# Minibinder contacts with phosphohistidine phosphatase SixA

The target is the phosphohistidine phosphatase SixA from Verrucomicrobiota, or possibly one domain of it. The site combines a basic helix, a neighbouring strand and a short helix near the C-terminus. The binder, an 89-residue miniprotein, meets it mainly through helix 1 and strand 1. All structures and effects here are computed, and none is measured.

Target sequence: MRLYFLRHSAALDGPDDALRPLSPEGRQQARKLARFLKRGGISFDLAFTSPLVRARETLDLVLPITNAAAPIKPQVTSALLNETSATQFANWLARLPQTAGHVLLVGHEPTLSERVRRLLGLLNEEALELRKGAIACVRTENLRSGSLKFLVTPKLLGAGRTPP

Starting binder: HDDDDESDEELANEALLADLFFALVRIADEAGVDNMLEIDAEGLRIVGRQQNGSTVIVEALDDETARITIIDPNGNRTTFDRRIADVLQ

Computed backbone of the complex, before any changes:
Amino acid sequence: MRLYFLRHSAALDGPDDALRPLSPEGRQQARKLARFLKRGGISFDLAFTSPLVRARETLDLVLPITNAAAPIKPQVTSALLNETSATQFANWLARLPQTAGHVLLVGHEPTLSERVRRLLGLLNEEALELRKGAIACVRTENLRSGSLKFLVTPKLLGAGRTPP
Amino acid sequence: HDDDDESDEELANEALLADLFFALVRIADEAGVDNMLEIDAEGLRIVGRQQNGSTVIVEALDDETARITIIDPNGNRTTFDRRIADVLQ
């Protein structure tokens, strides 16, 4: 199974954190990432998001592009909230259908990077941190440990500036 | 604006970058990289580790050629090239 850990794209500020929407830049980041993944032949069998608006909107921009040929419905879960413990997240993962090959997970820092590092056996917080709009692909056979197959950041996609 | 948000040139550059990036990922995977240590696609470079403890470096020299360097745990270095077109099909 391949798990794709996506930190939601750039969001606007607002008085109600749960309702903060994506910024125009965040929407562009999500679409660029989706085209990049599609070009790489990546589509998803399952896709999950936290209930927060910025995470749901990130997923709603990604799936129509990556899954245009094989549409799927996004699923909302509290398992991707920062309030969810590492143990609760691990138990939630263990219930995923074993037939799923590619699973997209949209969440938040700091727990999203913590969950990736835990699967990779990384004890040092400095070893990996997901930036806004970054995606990490982890291959796992047992949903307890895995290997990092790739990491894509908005900097790679040129969502700000193109290096010389 | 009624046109696409991205120009045809921008979309072509994105596709070329995606092709190059995923070719390097596939080369690293075929070279037996079990876990990637560093991914720097701005430098068009991947650093990973084989299960035997060897370090693998995959670098794009240009849009046609990737260079693979394997450094075993004793520091012995092997270098060879692959054509990116052969990886992409």

All edits are in the binder. Each mutant is made from, and compared with, the baseline, meaning the best design so far.

## The loops and their neighbours

Mutant 1 combines p.Glu6Phe, p.Ala18Tyr and p.Glu42Asp. Loop residue Glu6 forms a salt bridge with target Arg35, helical Ala18 rests on target Phe36 and Arg39, and loop residue Glu42 grazes target Leu156. The edits make for a worse predicted binder. Phe6 lies on target Lys32 and Arg35, Tyr18 hydrogen-bonds to the target Leu157 backbone, and Asp42 pairs with target Arg161. However, binder Leu17 loses target Phe36 and binder Phe22 loses target Phe150, suggesting that added bulk disturbs the helix packing.

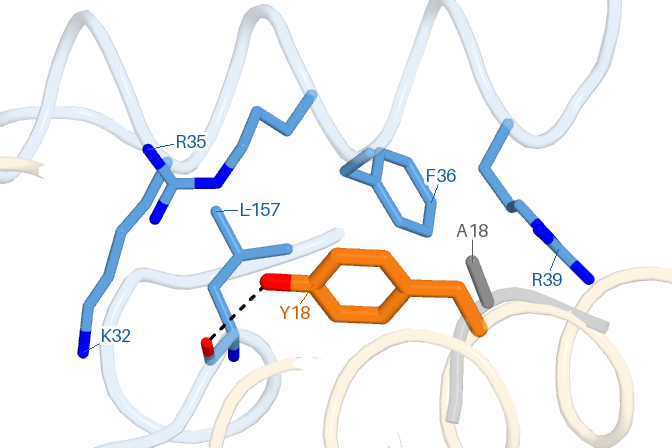
p.Ala18Tyr near target Arg35, Phe36, Arg39 and Leu157, with the old side chain gray, the new one orange and target residues blue. Dashes in these pictures mark polar contacts in a single prediction; only those that persist from model to model count as bonds in the text.

Mutant 2 carries p.Glu6Leu, p.Asn35Arg and p.Ile39Gln. Glu6 pairs with target Arg35. In strand 1, Asn35 contacts target Ser147 and the Leu148 backbone, while Ile39 lies against target Phe150 and Leu151. The modelled interaction benefits, and all three edits enter the baseline. Leu6 and binder Arg35 make only glancing contact, but Gln39 hydrogen-bonds to the target Leu151 backbone. That bond may anchor the strand, although its effect is not isolated.

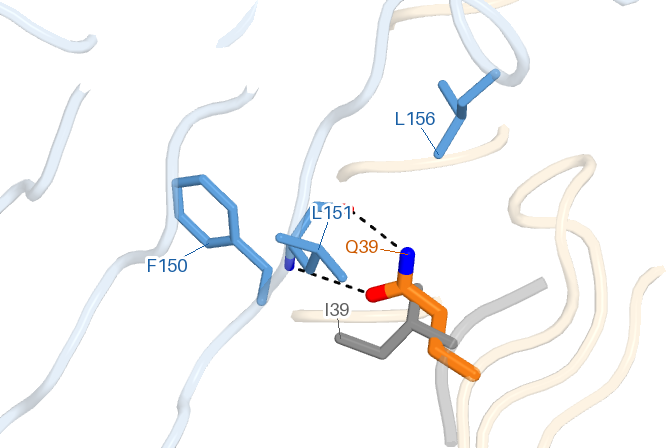
p.Ile39Gln beside target Phe150, Leu151 and Leu156.

## Helix 1 and the strands

Mutant 3 introduces p.Asn13Asp and p.Phe22Trp in helix 1. Asn13 has no stable partner, whereas Phe22 sits among target Phe36, Gly40, Ile42 and Phe150. The pair is predicted to be roughly neutral and is not kept. Asp13 merely brushes the target's tail. Trp22 retains the old contacts, reaches target Leu37 and Val152, and hydrogen-bonds to the target Phe36 backbone. This pocket apparently accepts a larger, mostly nonpolar ring.

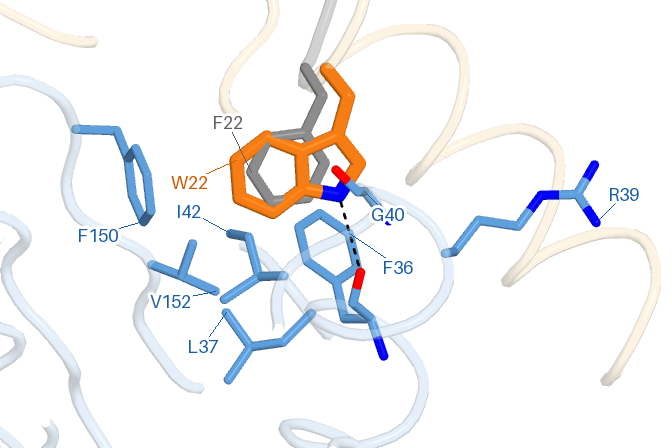
p.Phe22Trp among target Phe36, Leu37, Gly40, Ile42, Phe150 and Val152.

Mutant 4 has p.Met36Leu, p.Val47Ile and p.Gln50Arg. Met36 in strand 1 touches target Leu148 and Phe150, and the other two, in strand 2, make no lasting contact. Relative to the baseline, predicted binding is essentially unchanged, and the edits are dropped. Leu36 reproduces the methionine's contacts, as suits a similarly sized hydrophobic residue, while Ile47 and Arg50 stay off the target.

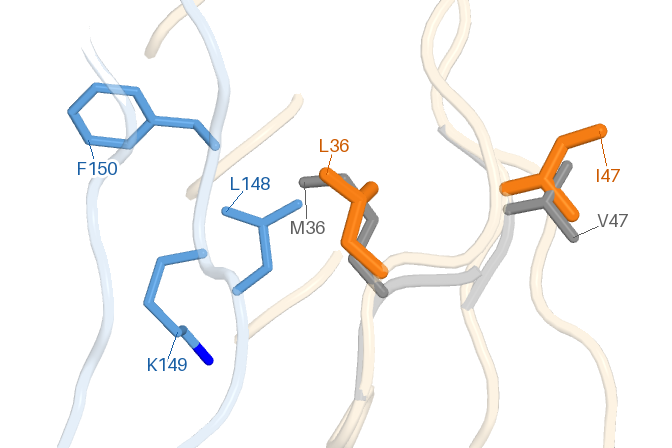
p.Met36Leu and p.Val47Ile, with target Leu148, Lys149 and Phe150.

Mutant 5 pairs p.Ala15Glu with p.Leu20Ile in helix 1. Ala15 touches target Arg39, and Leu20 has no steady partner. Together they make for a better predicted binder, which becomes the baseline. Glu15 adds a salt bridge to target Arg39, binder Leu6 settles onto target Arg35, and Ile20 remains out of contact. Charge complementarity may contribute, but neither edit is tested alone.

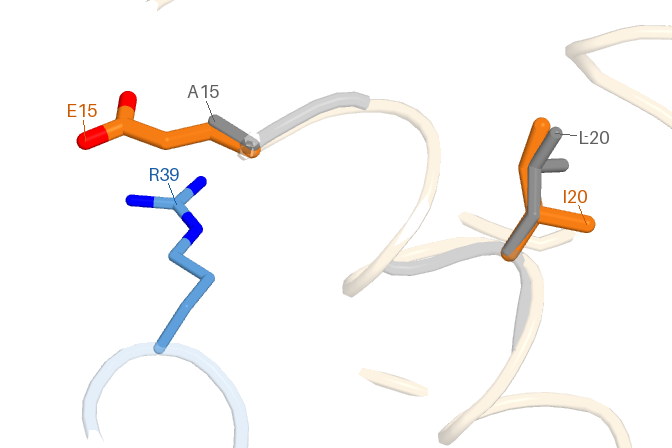
p.Ala15Glu and p.Leu20Ile, with target Arg39.

Mutant 6 combines p.Phe22Asn and p.Val25Arg. Phe22 fills the pocket by target Phe36, and Val25 leans on target Phe150. The predicted interaction suffers severely, and the baseline stands. No reliable binding arrangement emerges, plausibly because polar and charged groups now face a hydrophobic patch.

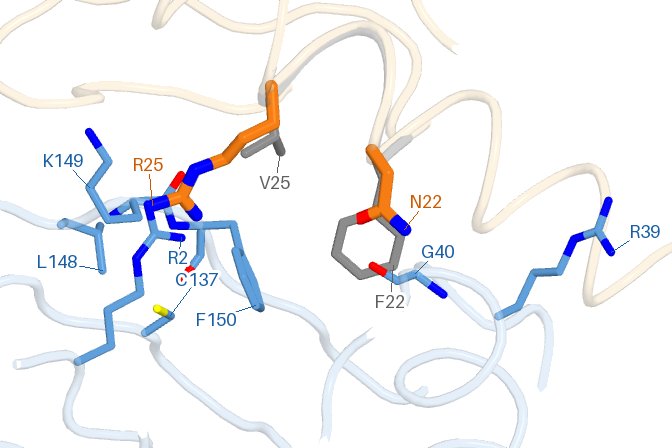
p.Phe22Asn and p.Val25Arg, overlaid on the baseline pose near target Arg39, Gly40 and Phe150.

Mutant 7 carries p.Leu17Val and p.Phe22Leu. Leu17 contacts target Phe36 and Leu157, and Phe22 spans its pocket. The edits are predicted to be detrimental and are discarded. Val17 only skims target Leu156 and Ala159, while Leu22 keeps target Phe36 and Gly40 but misses Ile42 and Phe150. Both replacements are hydrophobic, so insufficient reach is the likely cause.

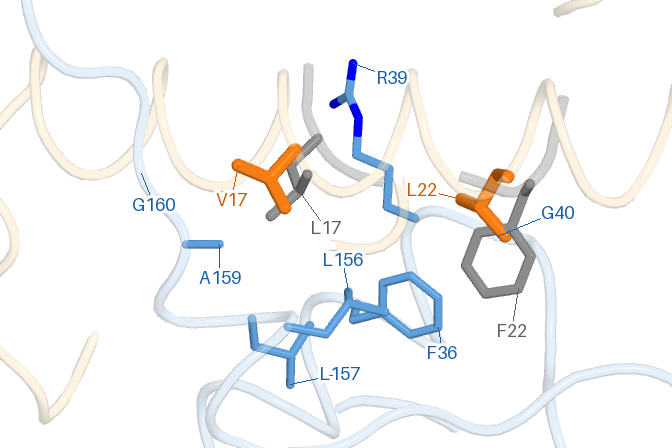
p.Phe22Leu and p.Leu17Val near target Phe36, Gly40, Leu156 and Leu157.

Mutant 8 introduces p.Phe22Tyr and p.Asp29Arg. Phe22 occupies the nonpolar pocket, and Asp29, further along helix 1, pairs with target Lys149. Predicted binding deteriorates sharply, leaving the baseline in place. The binder has no dependable placement. Burial of a hydroxyl, repulsion from the lysine, or both could be responsible.

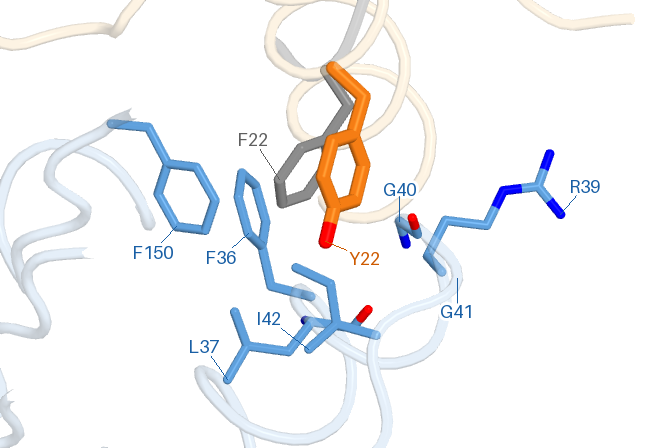
p.Phe22Tyr, overlaid on the baseline pose among target Phe36, Gly40, Ile42 and Phe150.

## Strand 1 and the flanking contacts

Mutant 9 has p.Met36Phe and p.Gly43Ala. Met36 rests on target Leu148, and loop residue Gly43 grazes target Leu156. The result is a worse predicted binder, which is set aside. Phe36 of the binder spreads across target Leu148, Lys149 and Phe150, while Ala43 loses contact. The contacts do not explain the decline, though replacing glycine could strain the loop.

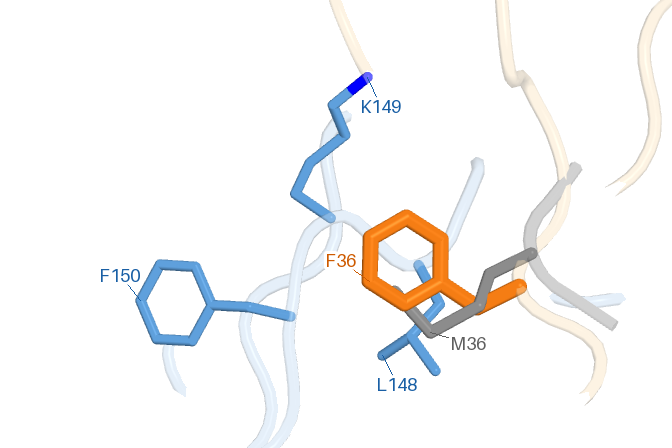
p.Met36Phe against target Leu148, Lys149 and Phe150.

Mutant 10 combines p.Glu15Ser, p.Leu17Val and p.Gly43Ala. Glu15 pairs with target Arg39, Leu17 touches target Phe36 and Leu157, and Gly43 lies close to target Leu156. The modelled interaction suffers, and the baseline is retained. Ser15 lacks the salt bridge, Val17 misses target Leu157, and Ala43 has no partner. Val17 and Ala43 each appear in an earlier weaker mutant, so the lost charge need not be the cause.

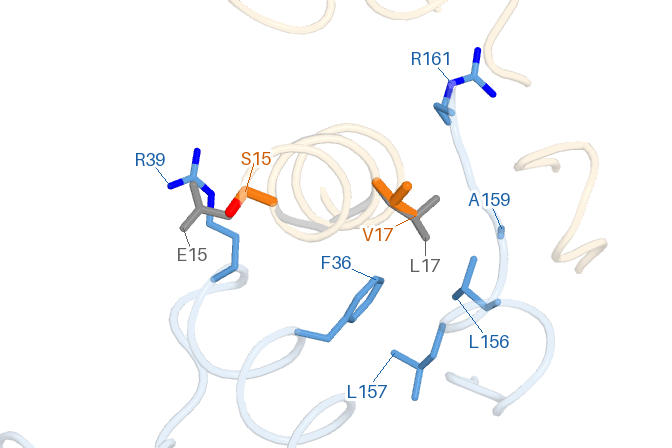
p.Leu17Val and p.Glu15Ser near target Phe36, Arg39 and Leu157.

Mutant 11 carries p.Leu6Ile and p.Gln39Lys. Leu6 lies on target Arg35, and Gln39 bonds to the target Leu151 backbone. The pair is predicted to be detrimental and is not adopted. Ile6 preserves its contact, but Lys39 disengages, and binder Glu14 leaves target Lys32. Loss of the glutamine's hydrogen bond is the likeliest explanation.

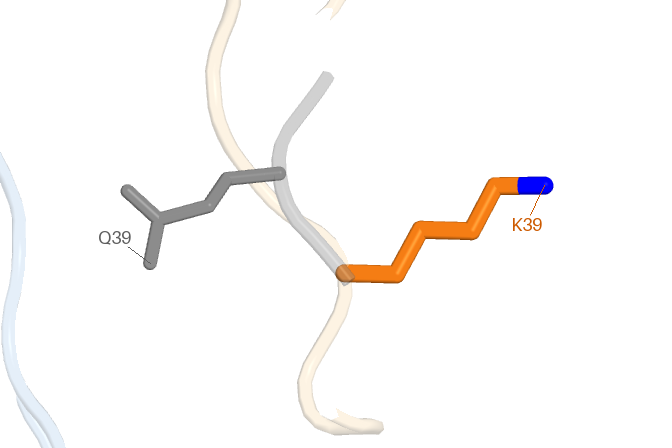
p.Gln39Lys, with the old binder overlaid on the new pose and no target residue near enough to draw.

Mutant 12 introduces p.Asp4Asn, p.Met36Val and p.Ala41Pro. Asp4, in the N-terminal loop, forms salt bridges with target Arg31 and Arg35. Met36 touches target Leu148, and loop residue Ala41 touches target Lys155. Predicted binding stays about level, and the baseline is unchanged. Asn4 lets go, while Val36 and Pro41 gain backbone hydrogen bonds to target Leu148 and Leu156, respectively. Either these offset the loss or the salt bridges matter little.

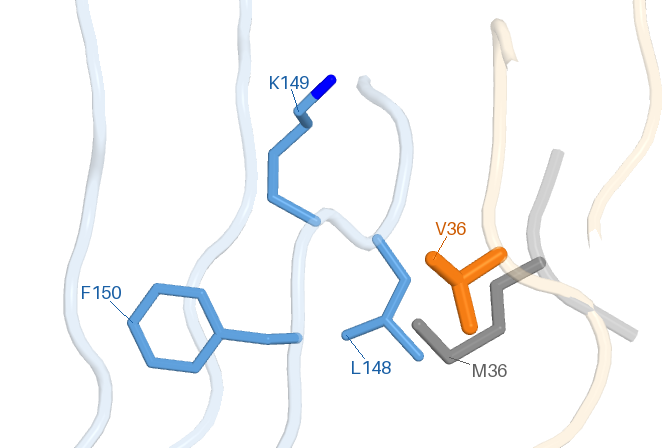
p.Met36Val beside target Leu148, Lys149 and Phe150.

Mutant 13 has p.Asp2Glu, p.Val25Phe and p.Gln39Val. Asp2 has no steady partner, Val25 touches target Phe150, and Gln39 holds target Leu151. The edits make for a far worse predicted binder and are dropped. Glu2 brushes target Arg31, Phe25 meets target Lys149 and Phe150, and Val39 detaches. Binder Leu6, Glu14 and Leu17 also lose contacts. The larger ring may displace the helix just as the strand loses its anchor.

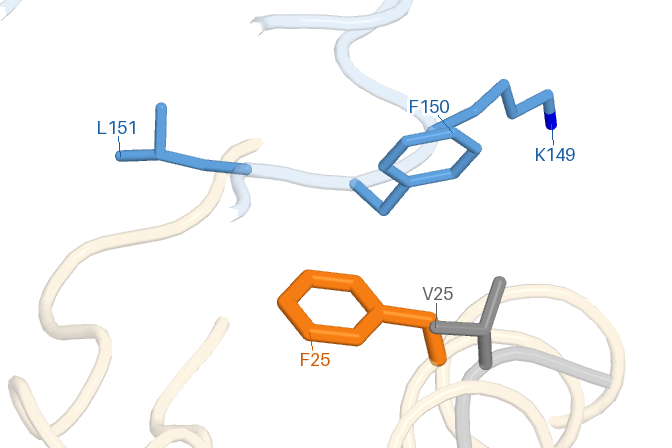
p.Val25Phe near target Lys149, Phe150 and Leu151.

## The N-terminal loop and helix 1

Mutant 14 pairs p.Asp4Asn with p.Glu15Asn. Asp4 bridges to target Arg31 and Arg35, and Glu15 to target Arg39. The modelled interaction is largely unaffected, and the edits are not kept. Asn4 disengages, while Asn15 still touches the arginine without a salt bridge. These charges therefore seem dispensable, which also cautions against crediting mutant 5 to its salt bridge.

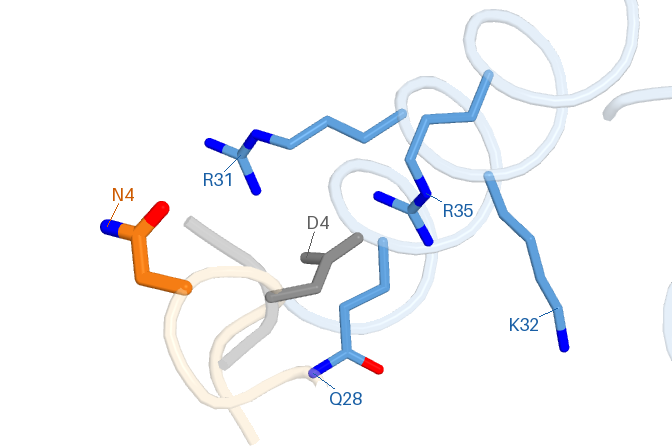
p.Asp4Asn near target Gln28, Arg31, Lys32 and Arg35.

Mutant 15 combines p.Leu6Asp, p.Leu17Phe and p.Phe22His. Leu6 touches target Arg35, Leu17 touches target Phe36 and Leu157, and Phe22 fills its pocket. The set is predicted to be strongly detrimental and is discarded. The binder shifts, Asp6 finds no partner, and Phe17 moves to target Leu156. His22 bonds to the target Phe36 and Gly40 backbone but misses Ile42 and Phe150. Polar bonds appear to be a poor substitute for hydrophobic packing here.

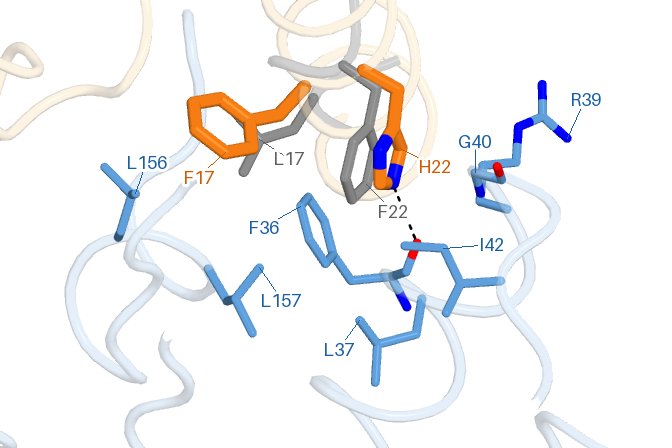
p.Phe22His and p.Leu17Phe near target Phe36, Gly40, Ile42 and Leu156.

Mutant 16 carries p.Asp4Thr, p.Ala18Tyr and p.Phe22Tyr. Asp4 pairs with target Arg31 and Arg35, while Ala18 and Phe22 flank target Phe36. Predicted binding deteriorates greatly, and the baseline holds. Thr4 disengages, Tyr18 reaches target Leu157, and Tyr22 bonds to the target Phe36 backbone but loses Phe150. Binder Leu17 leaves target Phe36 for the target's tail. As in mutant 1, bulk at position 18 may unseat the helix.

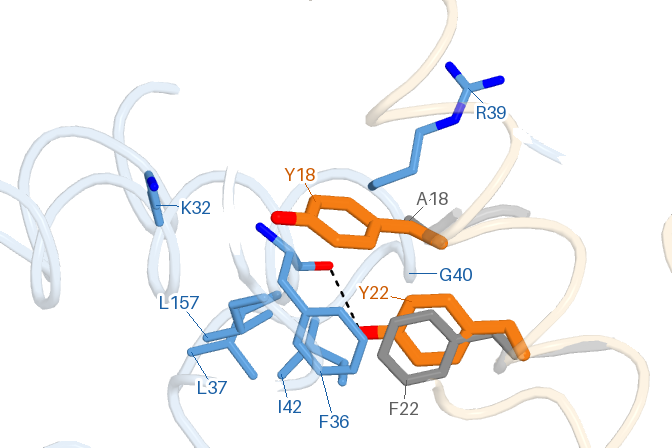
p.Phe22Tyr and p.Ala18Tyr near target Phe36, Arg39, Ile42 and Leu157.

Mutant 17 introduces p.Ala18Gly, p.Phe21Asn and p.Phe22Trp. Ala18 rests on target Phe36 and Arg39, Phe21 contacts target Phe36, Phe150, Val152 and Leu156, and Phe22 fills the adjacent pocket. These make for a much worse predicted binder, which is not kept. Gly18 scarcely reaches the target, Asn21 loses target Phe150 and Val152, and Trp22 stays seated. Since mutant 3 tolerates Trp22, lost packing at positions 18 and 21 is the probable cause.

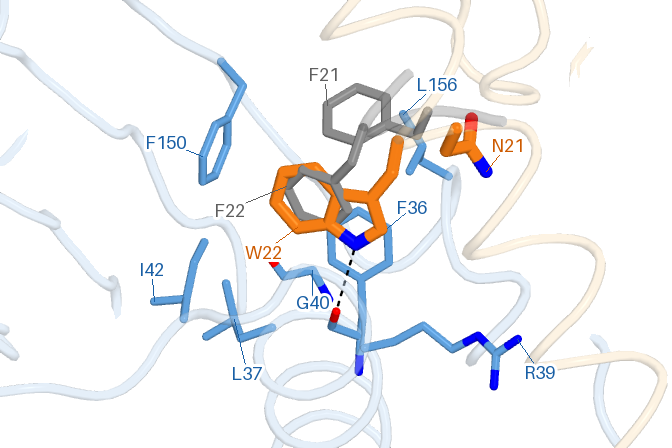
p.Phe22Trp and p.Phe21Asn among target Phe36, Ile42, Phe150 and Leu156.

Mutant 18 has p.Glu14Asp and p.Phe21Lys. Glu14 touches target Lys32 and pairs with target Arg35, while Phe21 lies in the hydrophobic patch. The predicted interaction suffers heavily, and the baseline remains. No credible placement is obtained. A charge among nonpolar residues is the likely problem, although the shorter acid may contribute.

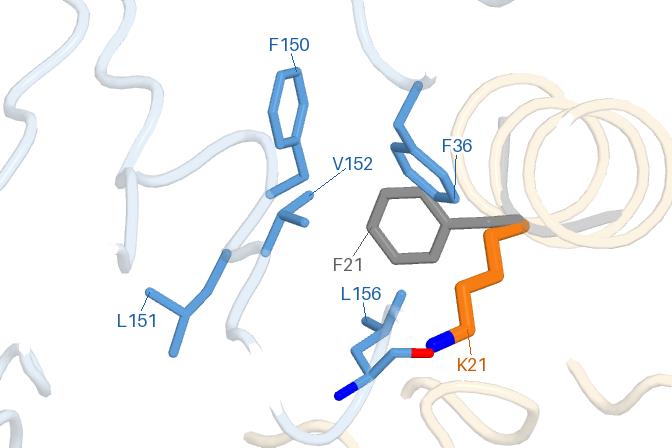
p.Phe21Lys, overlaid on the baseline pose near target Phe36, Phe150, Val152 and Leu156.

## The whole interface

The best design is mutant 5, carrying p.Glu6Leu, p.Ala15Glu, p.Leu20Ile, p.Asn35Arg and p.Ile39Gln. It is predicted to bind far better than the starting design, with a confidently modelled interface.

Final binder: HDDDDLSDEELANEELLADIFFALVRIADEAGVDRMLEQDAEGLRIVGRQQNGSTVIVEALDDETARITIIDPNGNRTTFDRRIADVLQ

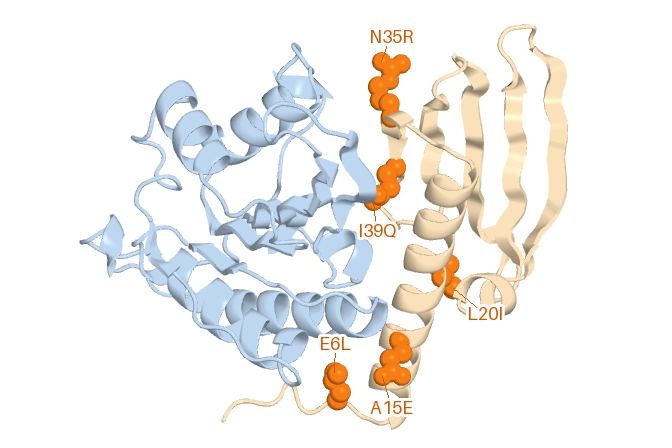
The final complex, with the target pale blue, the binder pale orange and side chains that differ from the start as orange spheres.

The predictions favor a hydrophobic helix face against target Phe36, Ile42, Phe150, Val152 and Leu156. Binder Phe21 and Phe22 form its centre, with tryptophan tolerated at 22, flanked by Leu17, a small Ala18 and a compact Val25. On strand 1, they favor Gln39 for bonding to the target Leu151 backbone and an aliphatic residue at 36. Binder Glu14, Asp19 and Asp29 complement target Arg35, Arg39 and Lys149, while the charges at binder positions 4 and 15 appear optional.

Because every mutant combines edits, these preferences are inferences. They argue against polar or charged residues at binder positions 21 and 22, including tyrosine at 22, smaller side chains at 17 and 22, bulky rings at 18 and 25, and lysine or valine at 39.